# Fitting an antibody to a charged face of a DUF5615 family PIN-like protein

The site on this DUF5615 family PIN-like protein mixes arginines, acidic residues and aromatic rings across helices, strands and loops. An antibody Fv has to cover that surface while compensating every charged group it takes away from water. Nothing here has been tested at the bench: the structures and all effects on binding are computed predictions.

Target sequence: MRPIIWQTKTSFIGEFVRWLADECVSFSLVREFRRVGHDMHYVAEFAASVSDTEVIALASREGRLLLTADKDFGELVFRRGQVVPGLVLLRIDPGNGALVWARLLEAINQFGEGLFGRYVVVDEIRFRSRSL

Starting Fv: VH: EVQLQESGPSLVKPSQTLSLTCSVTGDSITGAEWSWIRKFPGNKLEYMGYITYDGGTNYHPSLKSRISITRDTSKNQHYLQLSSVTTEDTATYYCANGADEYWGEGTLVTVSA VL: DIVLTQSPATLSVTPGDSVSLSCRASQSIDSELHWYQQKSHESPRLLIKYASISESGIPSRFSGSGSGTDFTLSINSVETEDFGMYFCQQEENPPTTFGGGTKLEIK

Computed backbone of the complex, before any changes:
Amino acid sequence: MRPIIWQTKTSFIGEFVRWLADECVSFSLVREFRRVGHDMHYVAEFAASVSDTEVIALASREGRLLLTADKDFGELVFRRGQVVPGLVLLRIDPGNGALVWARLLEAINQFGEGLFGRYVVVDEIRFRSRSL
Amino acid sequence: EVQLQESGPSLVKPSQTLSLTCSVTGDSITGAEWSWIRKFPGNKLEYMGYITYDGGTNYHPSLKSRISITRDTSKNQHYLQLSSVTTEDTATYYCANGADEYWGEGTLVTVSA
Amino acid sequence: DIVLTQSPATLSVTPGDSVSLSCRASQSIDSELHWYQQKSHESPRLLIKYASISESGIPSRFSGSGSGTDFTLSINSVETEDFGMYFCQQEENPPTTFGGGTKLEIK
């Protein structure tokens, strides 16, 4: 049986990852993910106001990686024990939107399927991660 | 490279439904949304709405009661329908894809009696 | 809806002049603003993404700046091929919206 990381890396280039983006994520970033082929659901398109807890529940129910810039999700997951398939937190200056996409591409390339089961914080310089 | 071409009638009478087709050739971006934009006389642009890869639609609130965007993936085509048109719907209509990276040539639709 | 207000509506200049076009958002859109050019008989062309990042193949005389609510497109030493319409577009929230446009015309 091939290692799952190897299949994910090979399939990741040719297969789409399933995401849920919180409303704090810009539409332009969502469009970048979709343009390159990711399956991204976006809270701003179907929900006028949902709680962070409801967003986590949706990500968990649908098996989607949660993408957010709202640090409160980290607290909900680690300190309040809410379950999510994977969490990617953006900590990049919002005035530097082009860098956000570049850094997310690097995170996807580096972690691959390893994003599932992990909390990854993405800033301008480094990735910080821990197991969920 | 993706190429987009709008087609449909250039003249529509008030109260009728405007129907346009966007035909796509080349390697389409299947994950991206497909959009309709129009430019009025006087050069104002309005983003009318889009349809996502999974069929979800999002429309400009002022058009929500009259607009429909649909697709036929087997024909590589997207469609705009705008019902109950008035002379104020006279515009050049564009389709776009790839986060608005690729635009069609545009088609002028005149609404007049 | 996020309203984008462009000014001036028309800008008459002589080739060689340097100009600035303004776009103001009704609420903060961070850096989620793009600039398009549309010449007569052409489809809109993307010039600048994320307020300040030039697209590939765009002449260096075009530059963008700003964040939050106030954005500027600058053209240093306008050339004859630069005349036409310029639009700003926000992509912070769907549906995306455009400004009313600035017409750059020869004096």
């Amino acid at each position: 049986m091939r290692p799952i990381i190897w299949q994910t890396k090979t399939s990741f280039i040719g297969e789409f990852v399933r995401w849920l983006a919180d409303e704090c994520v810009s539409f332009s970033l969502v469009r970048e993910f979709r343009r390159v082929g990711h399956d991204m659901h976006y809270v701003a398109e179907f929900a006028a106001s949902v709680s962070d807890t409801e967003v986590i529940a949706l990500a968990s129910r649908e098996g989607r990686l949660l993408l957010t810039a709202d640090k409160d999700f980290g607290e909900l997951v680690f300190r309040r024990g809410q379950v999510v398939p994977g969490l990617v937190l953006l900590r990049i200056d919002p005035g530097n939107g082009a860098l956000v996409w570049a850094r997310l591409l690097e995170a996807i390339n580096q972690f691959g399927e390893g994003l599932f089961g992990r909390y990854v914080v993405v800033d301008e310089i480094r990735f910080r991660s821990r197991s969920l | 490279e993706v190429q987009l071409q709008e087609s449909g009638p250039s003249l529509v009478k008030p109260s009728q439904t405007l129907s346009l087709t966007c035909s796509v050739t080349g390697d389409s971006i299947t994950g991206a949304e497909w959009s309709w934009i129009r430019k009025f006389p006087g050069n104002k642009l309005e983003y009318m709405g889009y349809i996502t890869y999974d069929g979800g639609t999002n429309y400009h609130p002022s058009l929500k009661s009259r607009i429909s965007i649909t697709r036929d993936t087997s024909k590589n085509q997207h469609y705009l329908q705008l019902s109950s048109v008035t002379t104020e719907d006279t515009a050049t209509y564009y389709c776009a894809n790839g986060a608005d990276e690729y635009w069609g040539e545009g088609t002028l639709v005149t609404v007049s009696a | 809806d996020i309203v984008l207000t462009q000014s001036p509506a028309t800008l008459s200049v002589t080739p060689g002049d340097s100009v600035s076009l303004s776009c103001r958002a009704s609420q903060s859109i961070d850096s989620e603003l793009h600039w398009y050019q549309q010449k007569s008989h052409e489809s809109p062309r993307l010039l600048i993404k994320y307020a300040s990042i030039s697209e590939s193949g765009i002449p260096s005389r075009f530059s963008g700046s700003g964040s939050g609510t106030d954005f500027t497109l600058s053209i240093n030493s306008v050339e004859t091929e630069d005349f036409g319409m310029y639009f700003c577009q926000q992509e912070e929230n769907p549906p995306t919206t455009f400004g009313g446009g600035t017409k750059l015309e020869i004096k």

Numbering runs sequentially along each chain, not by an antibody scheme. Binder residues carry VH or VL, and all others belong to the target. Each round edits the best design so far, called the reference.

## Round 1: VH T52->L and VL E92->K

With VH T52->L in CDR-H2 and VL E92->K in CDR-L3, the Fv is predicted to bind far more tightly than the starting design. VH T52 only grazes R34 and E45, whereas leucine packs against R34, plausibly using the aliphatic stretch of the arginine. VH A32 also comes to rest on R34, while VH E33 loses its packing on R31.

VL K92 keeps the main-chain hydrogen bond to F27, which can survive a charge reversal because it does not use the side chain. The credit cannot be divided between the edits, and both enter the reference.

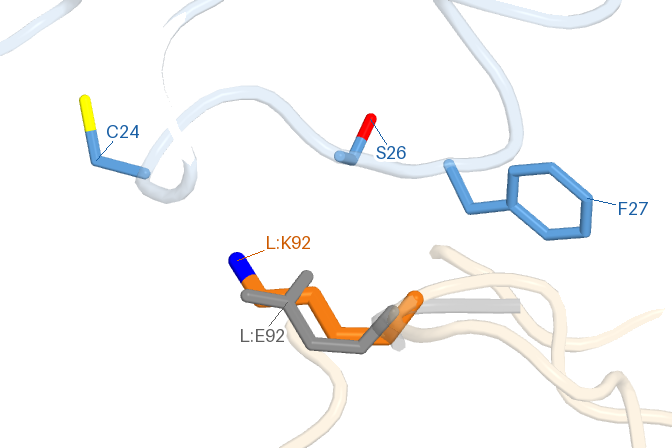
VL E92->K beside target C24, S26 and F27, with the old side chain gray, the new one orange and the target's residues blue. In every panel, a dashed line is a polar contact in that particular model; only those that persist from model to model count as bonds in the text.

## Round 2: VL S31->A and VL Q89->S

The pairing of VL S31->A and VL Q89->S scores below the reference. In CDR-L1, VL S31 sits against G95 and hydrogen-bonds to the backbone of G97. Alanine has no hydroxyl for that bond and only brushes G95. In CDR-L3, VL S89 gives up the glutamine's marginal contact with R31, and elsewhere VH A32 leaves R34. The missing hydrogen bond is the likeliest cost, though it is not isolated. Neither edit is kept.

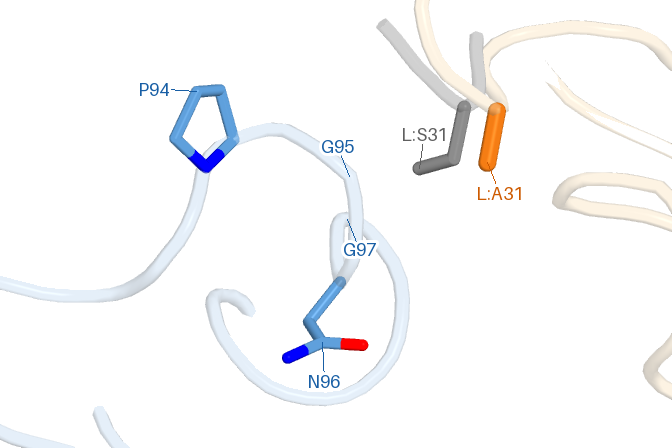
VL S31->A near the target loop of P94, G95, N96 and G97.

## Round 3: VH G31->D and VL E91->D

Together, VH G31->D and VL E91->D are predicted to strengthen binding. The shorter acid at VL 91 retains the salt bridge to R31, the packing on S28 and R31, and the main-chain hydrogen bond with S28, although the one with F27 goes. Nearby, VL E32 trades a hydrogen bond to S28 for packing. VH D31, in CDR-H1, just reaches I5, where glycine made no lasting contact.

Aspartate may hold the charge in place with less flexibility, but the contacts offer no clear explanation. Both edits are carried forward.

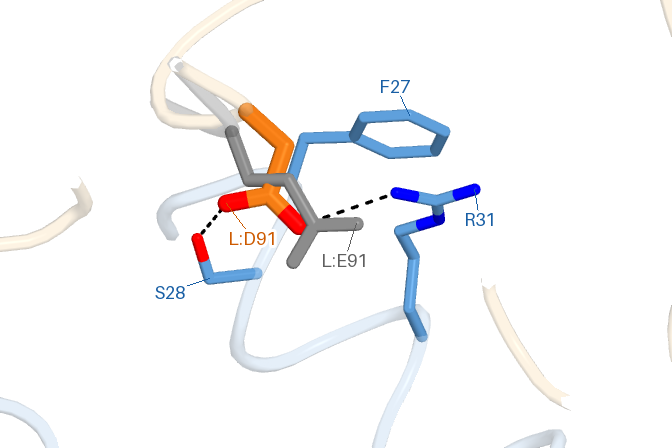
VL E91->D with target F27, S28 and R31.

## Round 4: VH D54->Y and VL D91->R

Combining VH D54->Y with VL D91->R gives a design expected to be a much weaker binder. It has no reliable pose, so only the old contacts can guide us. VH D54 merely skims H41, but VL D91 pairs with R31, and arginine there would put positive charge against positive charge. That repulsion is the natural suspect, although the bulky tyrosine could contribute. The reference stands.

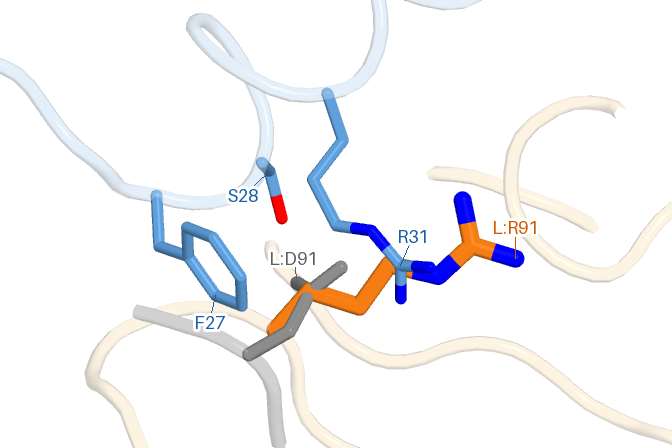
VL D91->R alongside target F27, S28 and R31.

## Round 5: VL E55->M

VL E55->M leaves predicted binding essentially unchanged. Neither side chain at this CDR-L2 position keeps contact with the target, which probably explains why removing a charge matters so little. The glutamate stays.

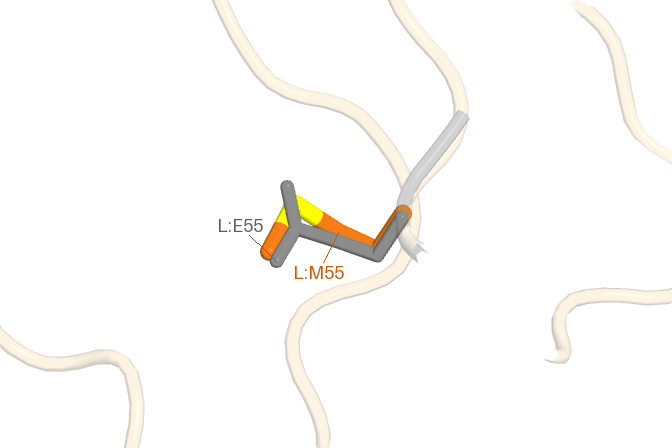
VL E55->M, with no target residue close enough to draw.

## Round 6: VH D27->N and VH I29->L

The variant carrying VH D27->N and VH I29->L is predicted to bind more weakly. VH I29 lay against R35 in the starting design, but neither CDR-H1 position has a persistent target contact in the reference or the variant. The contacts therefore do not explain the loss, and an effect on loop shape or net charge is only a guess. Both edits are dropped.

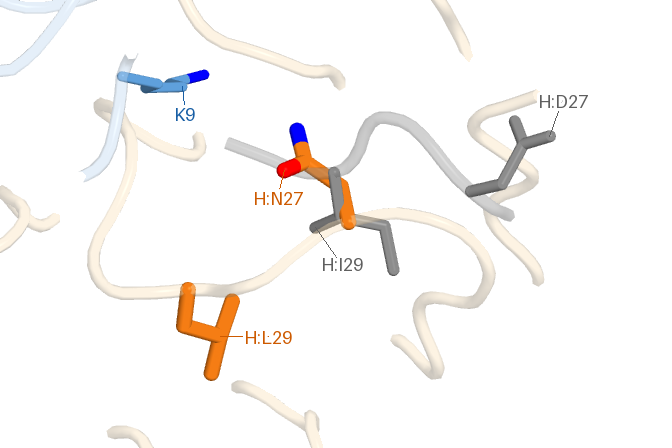
VH I29->L and VH D27->N near target K9, with the old binder overlaid on the new pose.

## Round 7: VL T96->V

On its own, VL T96->V scores above the reference. This CDR-L3 threonine lies at the fringe of F27 and R31, while valine packs properly on F27. The two side chains have nearly the same shape, with a methyl replacing a hydroxyl, so the gain probably comes from offering a nonpolar surface to the phenyl ring. The valine joins the reference.

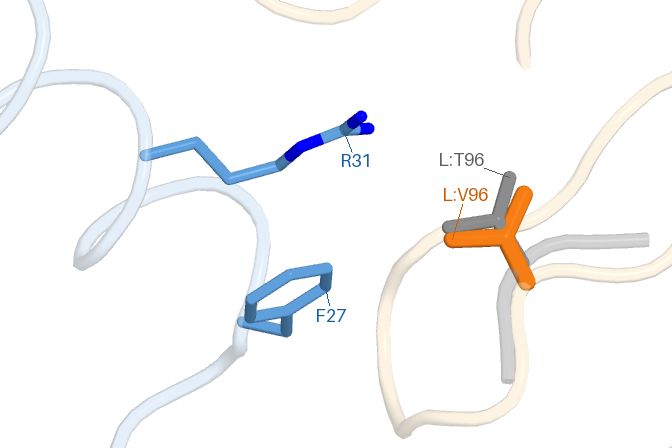
VL T96->V next to target F27 and R31.

## Round 8: VH A32->P and VL Y50->F

Introducing VH A32->P and VL Y50->F is predicted to weaken binding. VL Y50, in CDR-L2, lies over S28, G97 and A98 and hydrogen-bonds to target E32. Phenylalanine packs on that glutamate without being able to bond to it, and loses A98.

VH P32 adds R35 to the alanine's contact with R34. However, VH Y53 loses its packing on R34 and its hydrogen bond to the M40 backbone, and VL K92 leaves S26. Either edit could be responsible, and neither is retained.

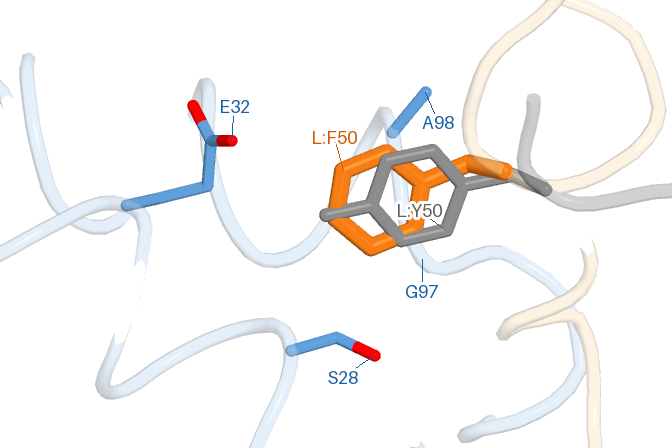
VL Y50->F among target S28, E32, G97 and A98.

## Round 9: VL Y50->F

Made alone, VL Y50->F also scores below the reference. The ring now keeps S28, G97 and A98 and touches target E32, but the hydrogen bond is again absent. Elsewhere VH Y53 gains W6, while VL K92 loses S26 and VL P94 loses Y42.

Removing the hydroxyl is thus enough to lower predicted affinity, probably because it leaves a carboxylate against a ring that cannot satisfy it. The tyrosine remains.

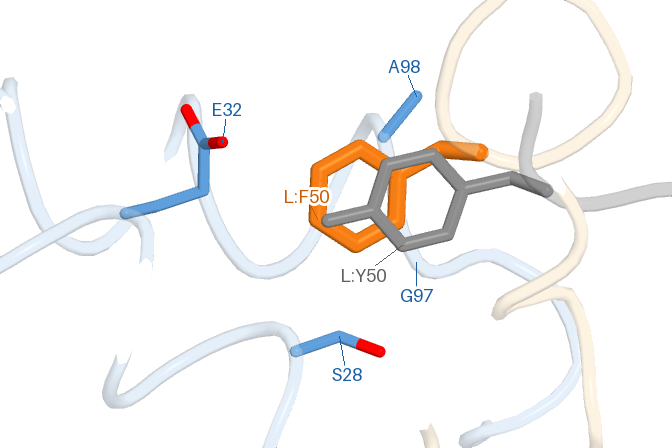
The single edit VL Y50->F with target S28, E32, G97 and A98.

## Round 10: VH L52->F and VH G98->E

With VH L52->F and VH G98->E, the design is predicted to bind far more weakly, and no dependable pose emerges. Phenylalanine may be too large for the place leucine occupies against R34. VH G98, in CDR-H3, lies at the edge of R35, so an acid might seem attractive, but the loop may need glycine's small size or backbone freedom. These possibilities cannot be separated, and the reference is unchanged.

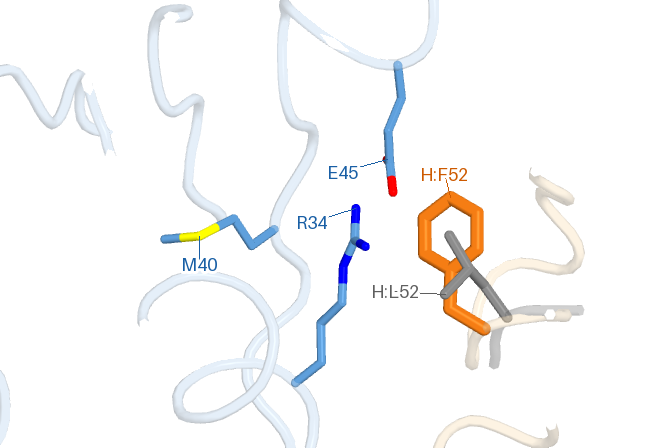
VH L52->F near target R34, M40 and E45.

## Round 11: VH I29->M

VH I29->M scores about level with the reference. Like isoleucine, methionine makes no sustained contact with the target. The position tolerates at least this hydrophobic substitute, which still does not tell us which edit was costly in round 6. Isoleucine is kept.

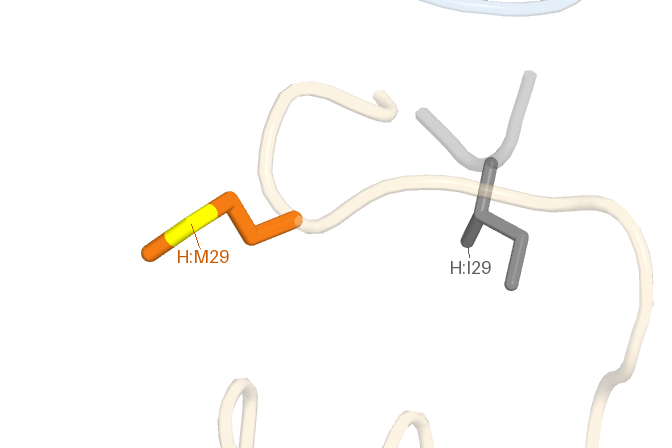
VH I29->M, with the old binder overlaid on the new pose and no target residue near enough to show.

## Round 12: VH Y50->S and VL E32->D

The edits VH Y50->S and VL E32->D yield what is expected to be a far weaker binder. VH Y50, in CDR-H2, packs on F27 and E45 and hydrogen-bonds to E45, while serine holds neither. VL D32, in CDR-L1, keeps the hydrogen bond to S26 and adds one to S28, but no longer packs on S26.

The pose shifts, and R31 loses its salt bridge with VH E33 and its hydrogen bond with VH Y47. VH Y53 also leaves R34. New contacts, including a hydrogen bond from VH D54 to H41, apparently do not compensate. I suspect the missing tyrosine, though the pair cannot prove it. Both edits are set aside.

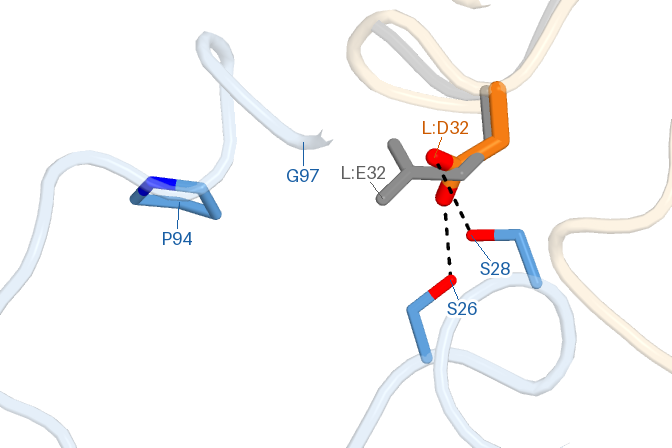
VL E32->D with target S26, S28, P94 and G97.

## Round 13: VL D91->Y

VL D91->Y is predicted to weaken binding sharply. Tyrosine packs on F27, S28 and R31 and keeps main-chain hydrogen bonding to S28, but the salt bridge to R31 is gone. VL E32 also loses its packing on S26 and S28, and VL S31 swaps packing on G95 for a backbone hydrogen bond.

Glutamate and aspartate both appear in well-scoring designs, whereas arginine and tyrosine do not. I infer that negative charge matters more here than added surface. The aspartate stays.

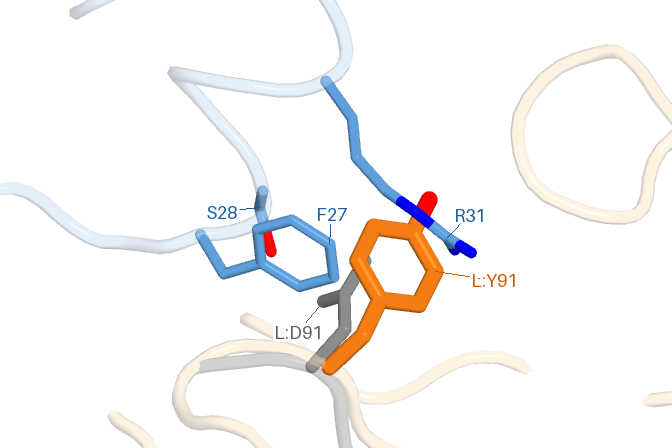
VL D91->Y against target F27, S28 and R31.

## Round 14: VH Y50->K

The single edit VH Y50->K scores far below the reference and gives no trustworthy pose. Lysine could in principle pair with E45, but it lacks a flat face for F27 and would bring positive charge near R31. Together with the serine result, this suggests that the site needs both the ring and its hydroxyl's reach. The edit is discarded.

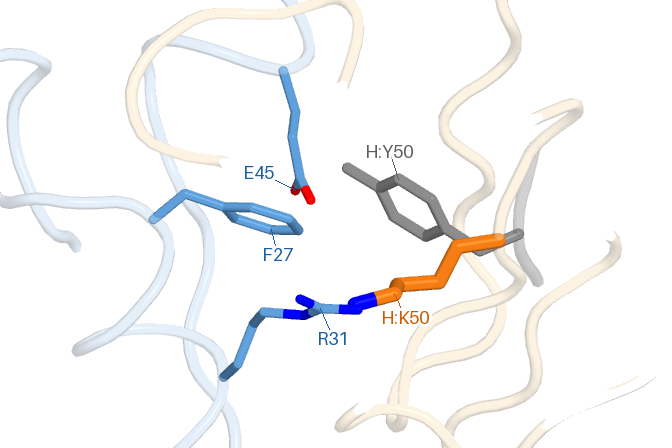
VH Y50->K near target F27, R31 and E45, with the variant overlaid on the earlier design's pose.

## Round 15: VH Y50->H and VL Y50->I

Applying VH Y50->H and VL Y50->I is predicted to make binding much weaker, with no credible pose to inspect. Histidine is aromatic but shorter, and may fail to span F27 and E45. Isoleucine offers neither a flat ring over G97 and A98 nor a donor for target E32. Both readings fit the earlier substitutions, but their shares are unknown, and both tyrosines stay.

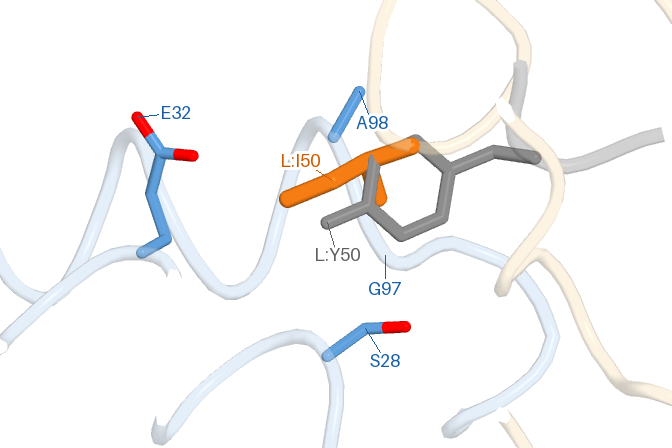
VL Y50->I beside target S28, E32, G97 and A98.

## What this target wants

The best design is the reference from round 7, carrying VH G31->D, VH T52->L, VL E91->D, VL E92->K and VL T96->V. It has a confidently modelled interface and is predicted to bind far more tightly than the start.

Final Fv: VH: EVQLQESGPSLVKPSQTLSLTCSVTGDSITDAEWSWIRKFPGNKLEYMGYILYDGGTNYHPSLKSRISITRDTSKNQHYLQLSSVTTEDTATYYCANGADEYWGEGTLVTVSA VL: DIVLTQSPATLSVTPGDSVSLSCRASQSIDSELHWYQQKSHESPRLLIKYASISESGIPSRFSGSGSGTDFTLSINSVETEDFGMYFCQQDKNPPVTFGGGTKLEIK

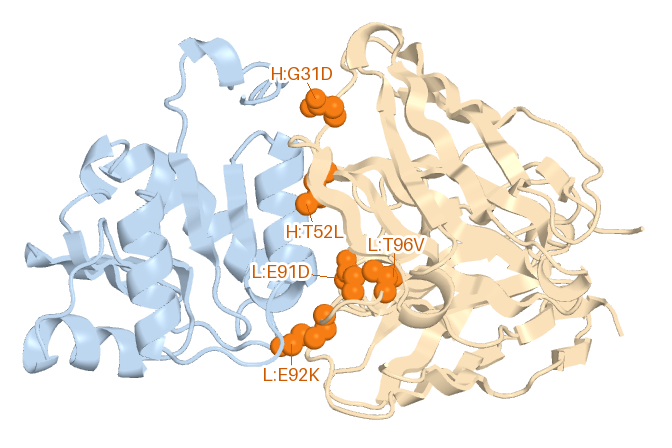
The whole final complex, with the target pale blue, the binder pale orange and side chains that differ from the start as orange spheres.

The predictions favor surrounding R31 with acids: VL D91, VH E33 and VH D100, supported by a hydrogen bond from VH Y47. They favor tyrosine at VH 50 and VL 50, each combining ring packing with a hydrogen bond to a target glutamate. F27 suits compact nonpolar neighbors, VL V96 and VL P94. On evidence from paired edits only, R34 appears to suit leucine at VH 52, and the G97 backbone a small donor at VL 31.

The predictions argue against giving up the acid at VL 91, replacing either tyrosine at position 50, or enlarging VH 52 and VH 98 together. Methionine at VH 29 or VL 55, both out of steady contact with the target, offers no predicted gain.